Q: What surface of the target does this nanobody cover?

A: The target is an Asp23/Gls24 family envelope stress response protein from Herpetosiphonaceae. The nanobody's framework pairs with one of its strands, while the CDR loops cover neighboring helical surfaces. All structures and binding effects here are computed predictions, not measurements.

Q: Here are the sequences, numbered sequentially rather than by an antibody scheme.

Target: MPQQQSIVRSVRSNRHTTTIDIGVIGQIVQSVSGSIEGIYETQLESAELVAEGRAENEPKSNEEPQTRFDERASIVLHLKLIPFINEALPPIVNALRKRVIESIQQYTELNVHAVHIHIAGLWYR

Starting binder: QVQLQESGGGLVQAGGSLRLSCAVSGIPVSRLVTYWYRQAPGKQRELVAIIMDNGNTIYADSAKGRFTISRDNTKNTVYLQMDNLKPEDTAVYYCNALRGSDRYWGQGTQVTVSS

Predicted structure:
Amino acid sequence: MPQQQSIVRSVRSNRHTTTIDIGVIGQIVQSVSGSIEGIYETQLESAELVAEGRAENEPKSNEEPQTRFDERASIVLHLKLIPFINEALPPIVNALRKRVIESIQQYTELNVHAVHIHIAGLWYR
Amino acid sequence: QVQLQESGGGLVQAGGSLRLSCAVSGIPVSRLVTYWYRQAPGKQRELVAIIMDNGNTIYADSAKGRFTISRDNTKNTVYLQMDNLKPEDTAVYYCNALRGSDRYWGQGTQVTVSS
Repeated sequence: MPQQQSIVRSVRSNRHTTTIDIGVIGQIVQSVSGSIEGIYETQLESAELVAEGRAENEPKSNEEPQTRFDERASIVLHLKLIPFINEALPPIVNALRKRVIESIQQYTELNVHAVHIHIAGLWYR
Repeated sequence: QVQLQESGGGLVQAGGSLRLSCAVSGIPVSRLVTYWYRQAPGKQRELVAIIMDNGNTIYADSAKGRFTISRDNTKNTVYLQMDNLKPEDTAVYYCNALRGSDRYWGQGTQVTVSS
């Protein structure tokens, strides 16, 4: 998808500071979306940190997390969803939200604060 | 008793290829989510690729099109095939595996790409 800008974001886990680019988040979303019956297309429109974004504002990342394990970066996702026509939308939306949250938290150690899903159209089969 | 042992690093000319291996003992790799990370001197560690327990793969933008993560369940090993290497790929590469909430780390293998 050449028209959307990829943004590399620095994301802090509760144990380490690791850089994960937004394209990784998008691929997790795509993998989850592909496992849900009734979806034609899902696209990650944006991802915002609600915790510290070190790469954006701090040129020196010399502060490691303390030995405490409870602090994690939190992220808000905005998804564009195009389901197939004649599908029951609430179960699809709920499954997408739940599985995206679960997968991102499992694979990246980010907390997901919210997933906002915008239904952008319907696809004829 | 889960152990990860990386190998395959070394010196390679730009444009060349290298295959990293992460040999896993103590659990079948098919039950793991396995990651490759890298860290260049003075830089934060960055995610390169993921192979999920269901076999799906995910790549950082810097790796897409050049790197391939894969696994061999018979040899209980995860690979990172790196093609068209560039000097900016120079880093220590780390294997990491996740089983439920437990993470296991390798020791790292040095990759140096010369111009």

Each candidate is compared with the template, the best design so far. Tell me what p.Val33Gln does to affinity for the target.

A: It lowers predicted affinity, so the template stays. Val33, in the binder's CDR1, rests against target Tyr107. With glutamine, no reliable binding pose emerges. A longer, polar side chain probably suits that aromatic ring less well than a compact hydrophobic one.

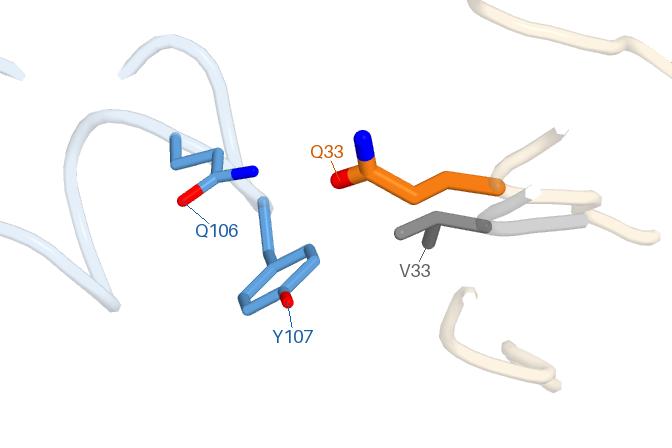
The p.Val33Gln change beside target Gln106 and Tyr107, with the old side chain gray, the new one orange and target residues blue. Each close-up shows one of several predicted models, with close polar atoms joined by dashes; the text follows the consensus of the predictions, so the two can differ.

Q: Classify the effect of p.Met52Leu on binding as increased, decreased or unchanged.

A: Increased, in the prediction, and this becomes the template. In the binder's CDR2, both methionine and leucine lie against target Tyr107. Leucine may supply the same hydrophobic contact with less flexibility to lose on binding.

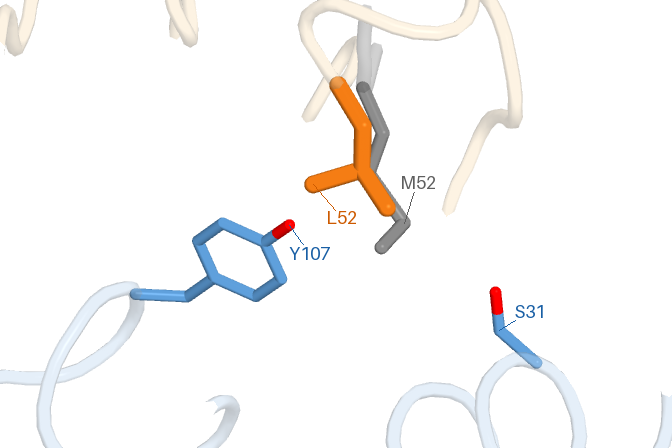
The p.Met52Leu change with target Ser31 and Tyr107.

Q: True or false: p.Arg103Tyr would boost the binder's affinity.

A: False; predicted affinity drops sharply. Arg103, in the binder's CDR3, forms a salt bridge with target Glu109, though it also sits near the like-charged target Arg12. Tyrosine still touches Glu109 and hydrogen-bonds to it and to the target's Gln106 backbone, but these neutral contacts apparently cannot replace the charge pair. Binder Arg45 also loses its backbone hydrogen bond to target Thr19.

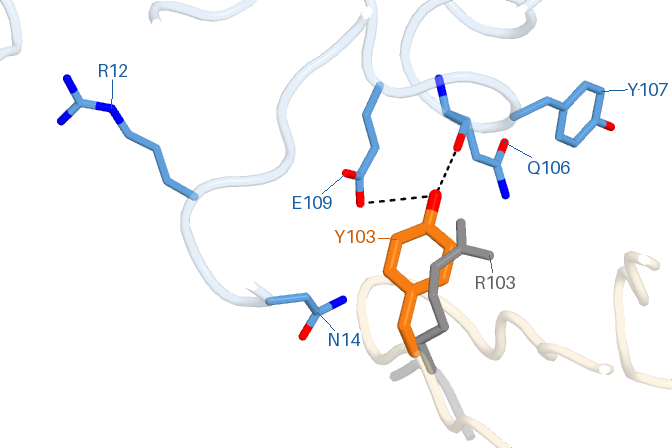
The p.Arg103Tyr change among target Arg12, Gln106 and Glu109.

Q: If we swap in p.Tyr59Asp, does the binder hold on any differently?

A: Yes, it is predicted to lose much of its hold, and its placement becomes uncertain. Binder Tyr59, in CDR2, hydrogen-bonds to target Gln27 through its backbone. Aspartate could do that too, so this contact does not explain the loss. The added negative charge may be unwelcome.

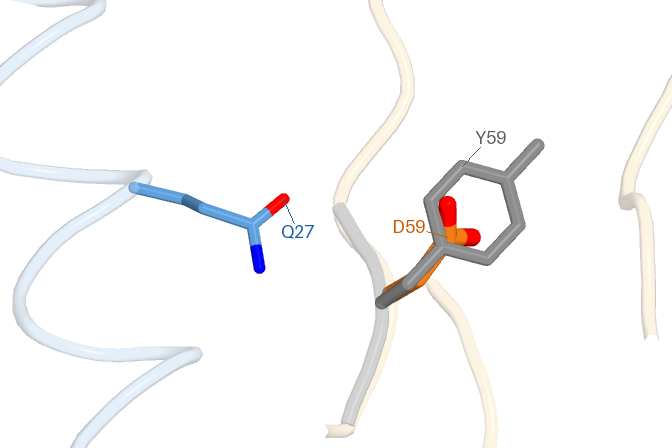
The p.Tyr59Asp change beside target Gln27.

Q: What's the binding verdict on p.Ile58Val/p.Arg99Tyr/p.Gly100Lys?

A: Favorable: stronger predicted binding, and all three changes enter the template. In CDR2, the smaller Val58 keeps isoleucine's contacts with target Val24 and Gln27. In CDR3, position 99 has no consistent target contact before or after, while Lys100 grazes target Gln106, where glycine had no steady partner. Binder Arg103 gains a hydrogen bond to the target's Tyr107 backbone. The loop may sit better, but no single change can take the credit.

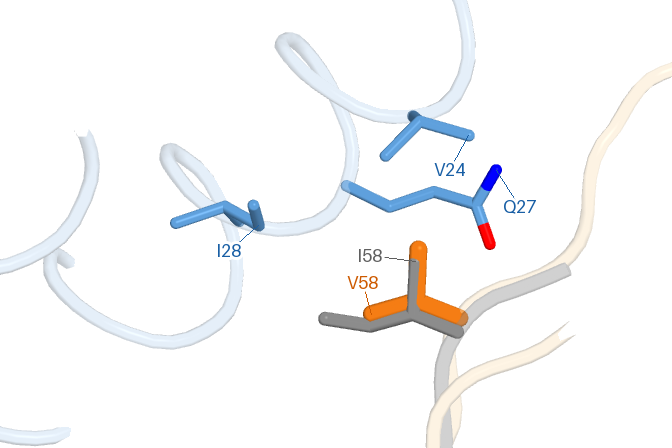
The p.Ile58Val change with target Val24, Gln27 and Ile28.

Q: What does p.Leu52Asp/p.Lys100Asp/p.Arg103Tyr do to affinity?

A: It lowers modelled affinity greatly, leaving no dependable pose. Binder Leu52 gives way to a charge beside target Tyr107, and CDR3 trades two positive residues, including the partner of target Glu109, for an acid and an aromatic. Poorer packing and unfavorable charge could both contribute.

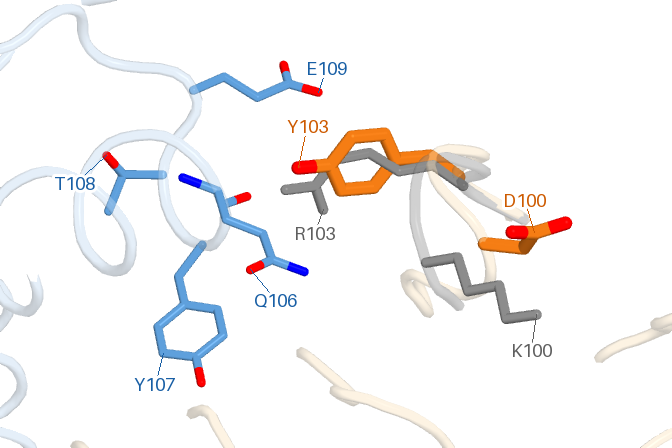
The p.Arg103Tyr and p.Lys100Asp changes laid onto the template's pose, with target Gln106 through Glu109.

Q: Is binding increased, decreased or unchanged with p.Arg103Leu?

A: Decreased, by a wide predicted margin. The template's Arg103 pairs with target Glu109 and hydrogen-bonds to the backbone of target Gln106 and Tyr107. Leucine's side chain can do neither, which probably explains why no convincing complex emerges.

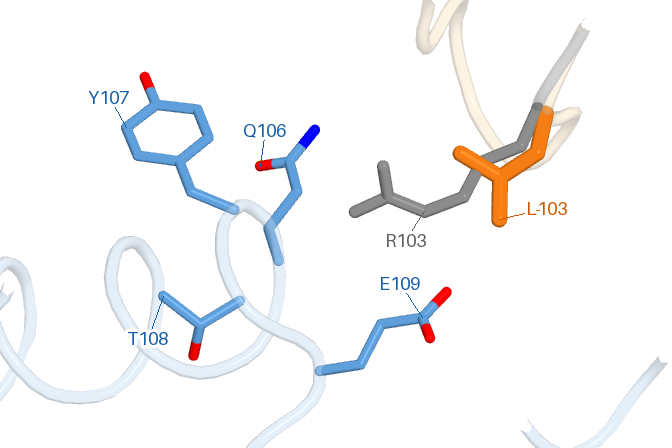
The p.Arg103Leu change laid onto the template's pose, beside target Gln106 through Glu109.

Q: True or false: p.Leu52Met/p.Val58Lys/p.Arg103Asn would boost affinity.

A: False; computed affinity falls steeply, and the pose is unresolved. The binder returns to the less favored methionine beside target Tyr107, puts a charge against hydrophobic target Val24, and offers target Glu109 only a short, neutral asparagine. Each is a plausible cost, but their shares cannot be separated.

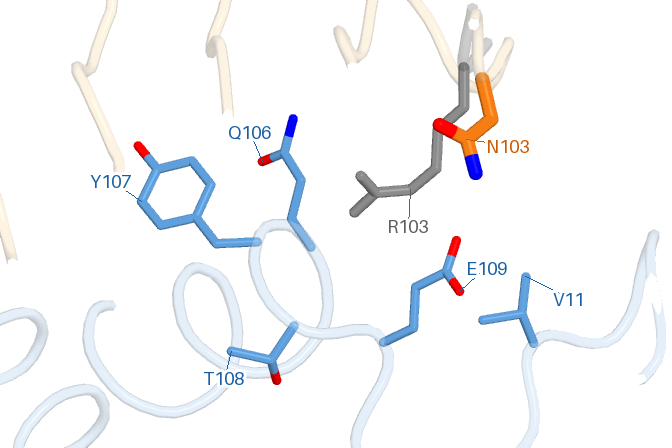
The p.Arg103Asn change laid onto the template's pose, with target Gln106, Tyr107 and Glu109.

Q: With p.Tyr35Gln/p.Asn56Gln/p.Leu98Phe, does the binder hold on any differently?

A: Yes, its predicted hold is far weaker. In CDR1, Tyr35 lies against target Tyr107 and hydrogen-bonds to its backbone, whereas glutamine hardly reaches it. Binder Gln56 keeps the hydrogen bond to target Ser31, and binder Phe98 keeps the contact with target Gln106. Elsewhere, binder Arg45 gains a hydrogen bond to target Thr18, while binder Arg103 loses its bond to the Tyr107 backbone. Looser contact around Tyr107 is a likely cause, though no change is isolated.

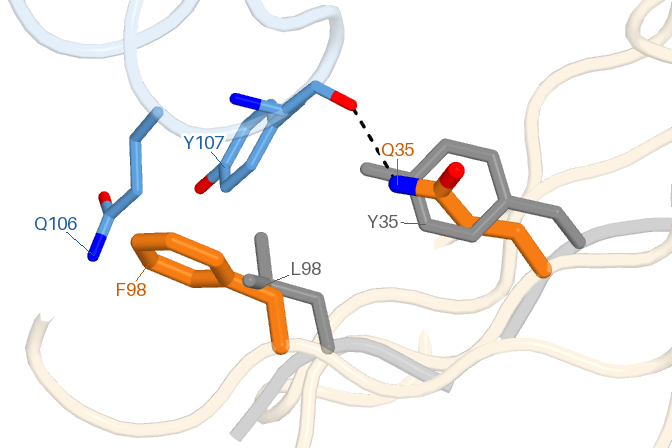
The p.Tyr35Gln and p.Leu98Phe changes with target Gln106 and Tyr107.

Q: What's the verdict on p.Ile50Leu/p.Tyr59Pro/p.Arg103Glu?

A: Unfavorable: much weaker predicted binding, with no trustworthy pose. Binder Ile50 only brushes target Val24. Proline may distort the CDR2 backbone that bonds to target Gln27, and glutamate at binder position 103 would face target Glu109 with a like charge. Any of these changes could contribute.

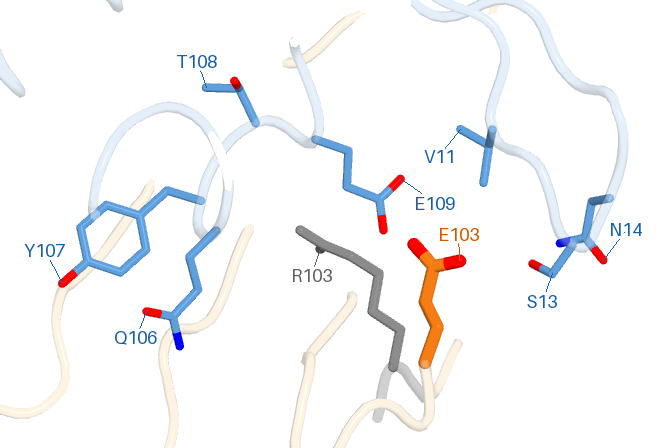
The p.Arg103Glu change laid onto the template's pose, near target Gln106, Tyr107 and Glu109.

Q: Tell me what p.Tyr35Phe does to affinity.

A: It raises predicted affinity, and the template takes it up. Removing the hydroxyl costs the hydrogen bond to the target's Tyr107 backbone, but the ring stays against that residue. Binder Leu98 now touches Tyr107 too, and binder Gln44 gains contact with target Thr17. The ring seems to be what matters here, and without the hydroxyl its neighbors may settle closer.

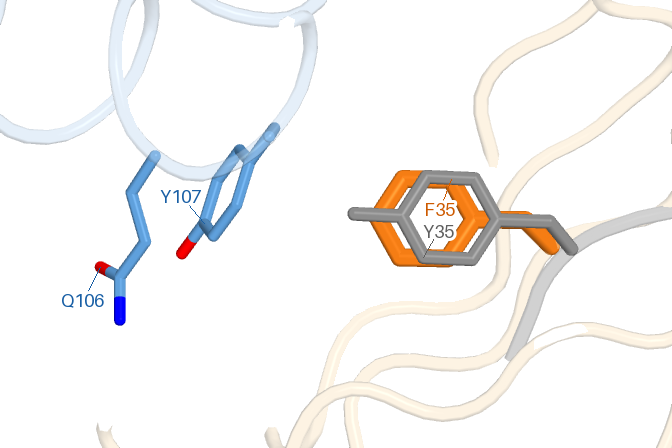
The p.Tyr35Phe change beside target Gln106 and Tyr107.

Q: How would you classify binding with p.Leu52Ser/p.Ser101Gln/p.Arg103Gln?

A: Greatly decreased, as modelled, with no settled placement. Serine offers target Tyr107 much less hydrophobic surface than binder Leu52, and glutamine cannot reproduce the salt bridge from binder Arg103 to target Glu109. Binder Ser101 has no steady target contact to lose, so the other two are likelier causes.

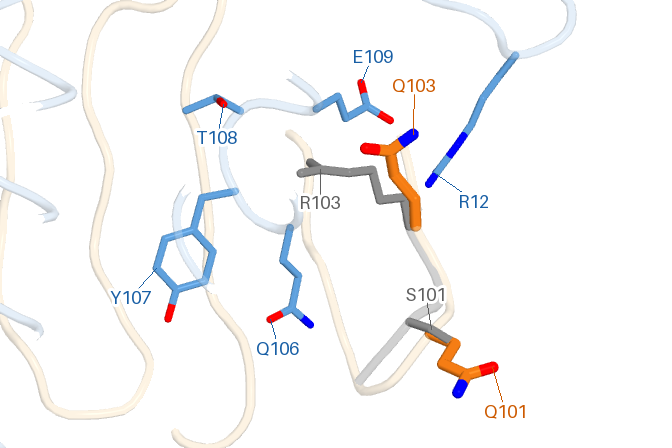
The p.Arg103Gln and p.Ser101Gln changes laid onto the template's pose, with target Arg12 and Gln106 through Glu109.

Q: True or false: p.Arg103Gly would boost affinity.

A: False; expected affinity goes far down, and no clear pose remains. Glycine removes the whole side chain that reaches target Glu109 and the nearby backbone, and it may also loosen CDR3.

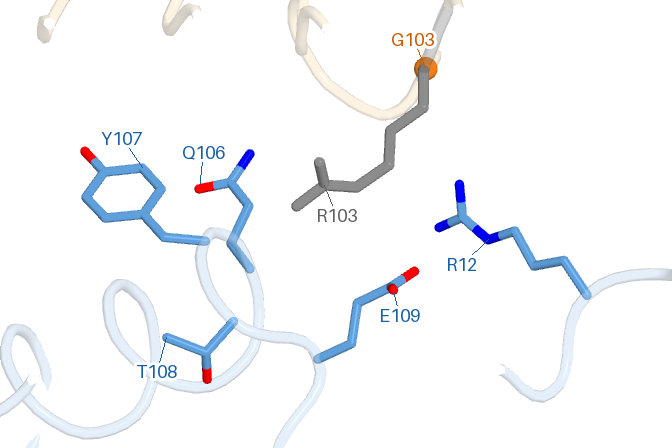
The p.Arg103Gly change laid onto the template's pose, beside target Arg12 and Gln106 through Glu109.

Q: If we swap in p.Arg103Phe, does the hold change?

A: Yes, the predicted hold weakens greatly, and the binder shifts on the target. Phenylalanine still leans on target Glu109, but the salt bridge and the hydrogen bonds to target Gln106 and Tyr107 are gone. Filling the space is apparently not enough.

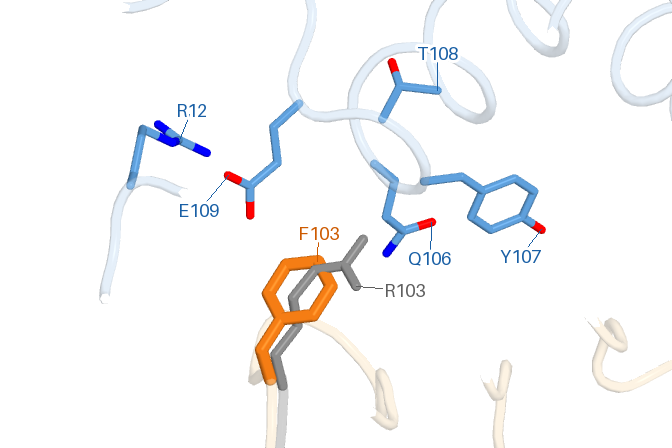
The p.Arg103Phe change with target Arg12 and Gln106 through Glu109.

Q: What's the binding verdict on p.Arg103Trp?

A: Unfavorable: far weaker computed binding, without a reliable pose. Tryptophan can donate a hydrogen bond, but its bulky, neutral ring probably cannot engage target Glu109 and the neighboring backbone as arginine's flexible, charged side chain does.

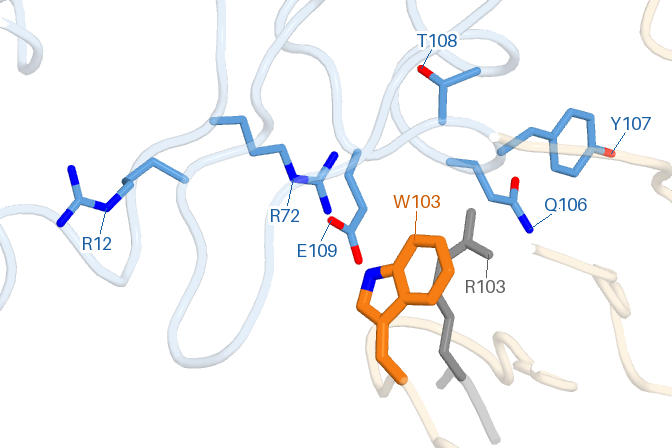
The p.Arg103Trp change among target Arg12, Arg72 and Gln106 through Glu109.

Q: What does p.Tyr59Arg/p.Leu98Ala/p.Ser101Gln do to affinity?

A: It lowers predicted affinity sharply, and the binder cannot be placed with confidence. Alanine likely gives up much of binder Leu98's contact with target Gln106 and Tyr107, while arginine adds a charge where CDR2 bonds to target Gln27. Binder Ser101 has no regular partner on the target. The loss cannot be assigned to one change.

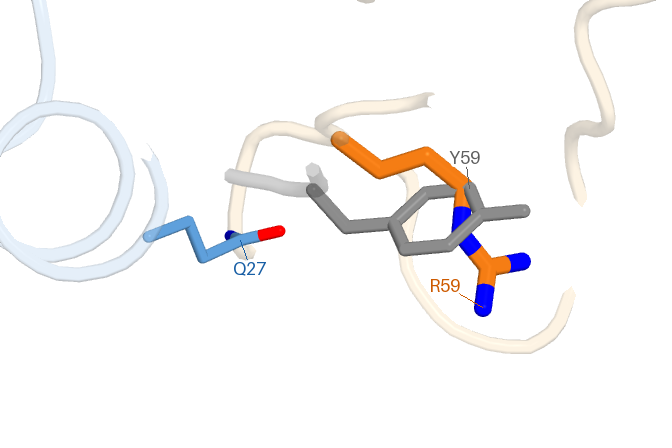
The p.Tyr59Arg change beside target Gln27.

Q: Classify the effect of p.Tyr59Ile as increased, decreased or unchanged.

A: About unchanged in the prediction, so the template keeps tyrosine. Isoleucine preserves the backbone hydrogen bond to target Gln27, although binder Leu47 loses contact with target Val24. Set beside the aspartate result, this suggests that binder position 59 can do without a ring but prefers an uncharged, fairly hydrophobic residue.

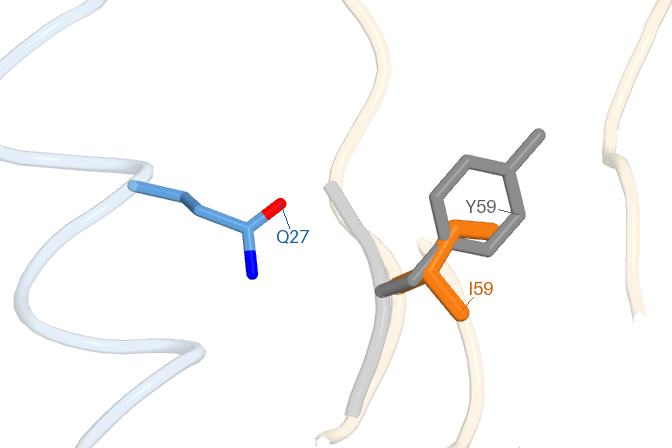
The p.Tyr59Ile change with target Gln27.

Q: Which design comes out best overall?

A: The one carrying p.Tyr35Phe/p.Met52Leu/p.Ile58Val/p.Arg99Tyr/p.Gly100Lys. It is predicted to bind far better than the starting binder, with a confidently modelled interface.

Its sequence is: QVQLQESGGGLVQAGGSLRLSCAVSGIPVSRLVTFWYRQAPGKQRELVAIILDNGNTVYADSAKGRFTISRDNTKNTVYLQMDNLKPEDTAVYYCNALYKSDRYWGQGTQVTVSS

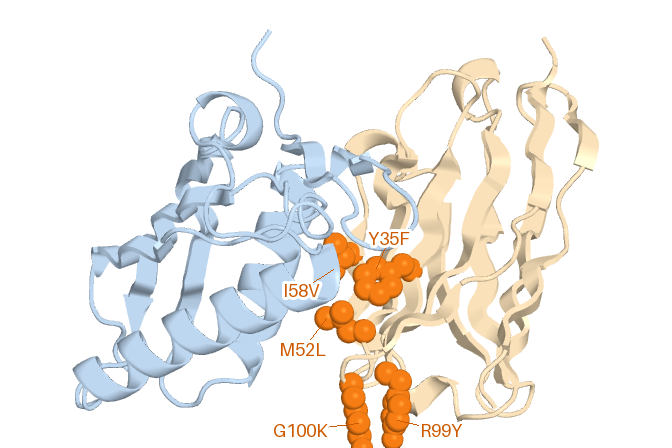
The whole final complex, with the target pale blue, the binder pale orange and side chains that differ from the start as orange spheres.

Q: What does this target want from a binder?

A: The predictions most clearly favor arginine at binder position 103, pairing with target Glu109 and bonding to the backbone of target Gln106 and Tyr107. Aromatic, aliphatic and glycine replacements all fare far worse on their own, as does every combination that removes it.

They also favor hydrophobic side chains around target Tyr107: the binder's Val33, Phe35, Leu52 and Leu98. On the other helical patch, binder Val58 meets target Val24 and Gln27, binder Asn56 bonds to target Ser31, and tyrosine or isoleucine at binder position 59 supports the backbone bond to Gln27. In the framework, Arg45 and Leu47 pair backbone to backbone with the target strand around Thr19, flanked by binder Tyr37 and Gln44, though no candidate varies these.

The predictions argue against glutamine at binder position 33 and aspartate at 59. Less certainly, because the evidence comes from combined changes, they also disfavor making the rest of the hydrophobic cluster smaller or more polar, lysine at 58, and proline or arginine at 59.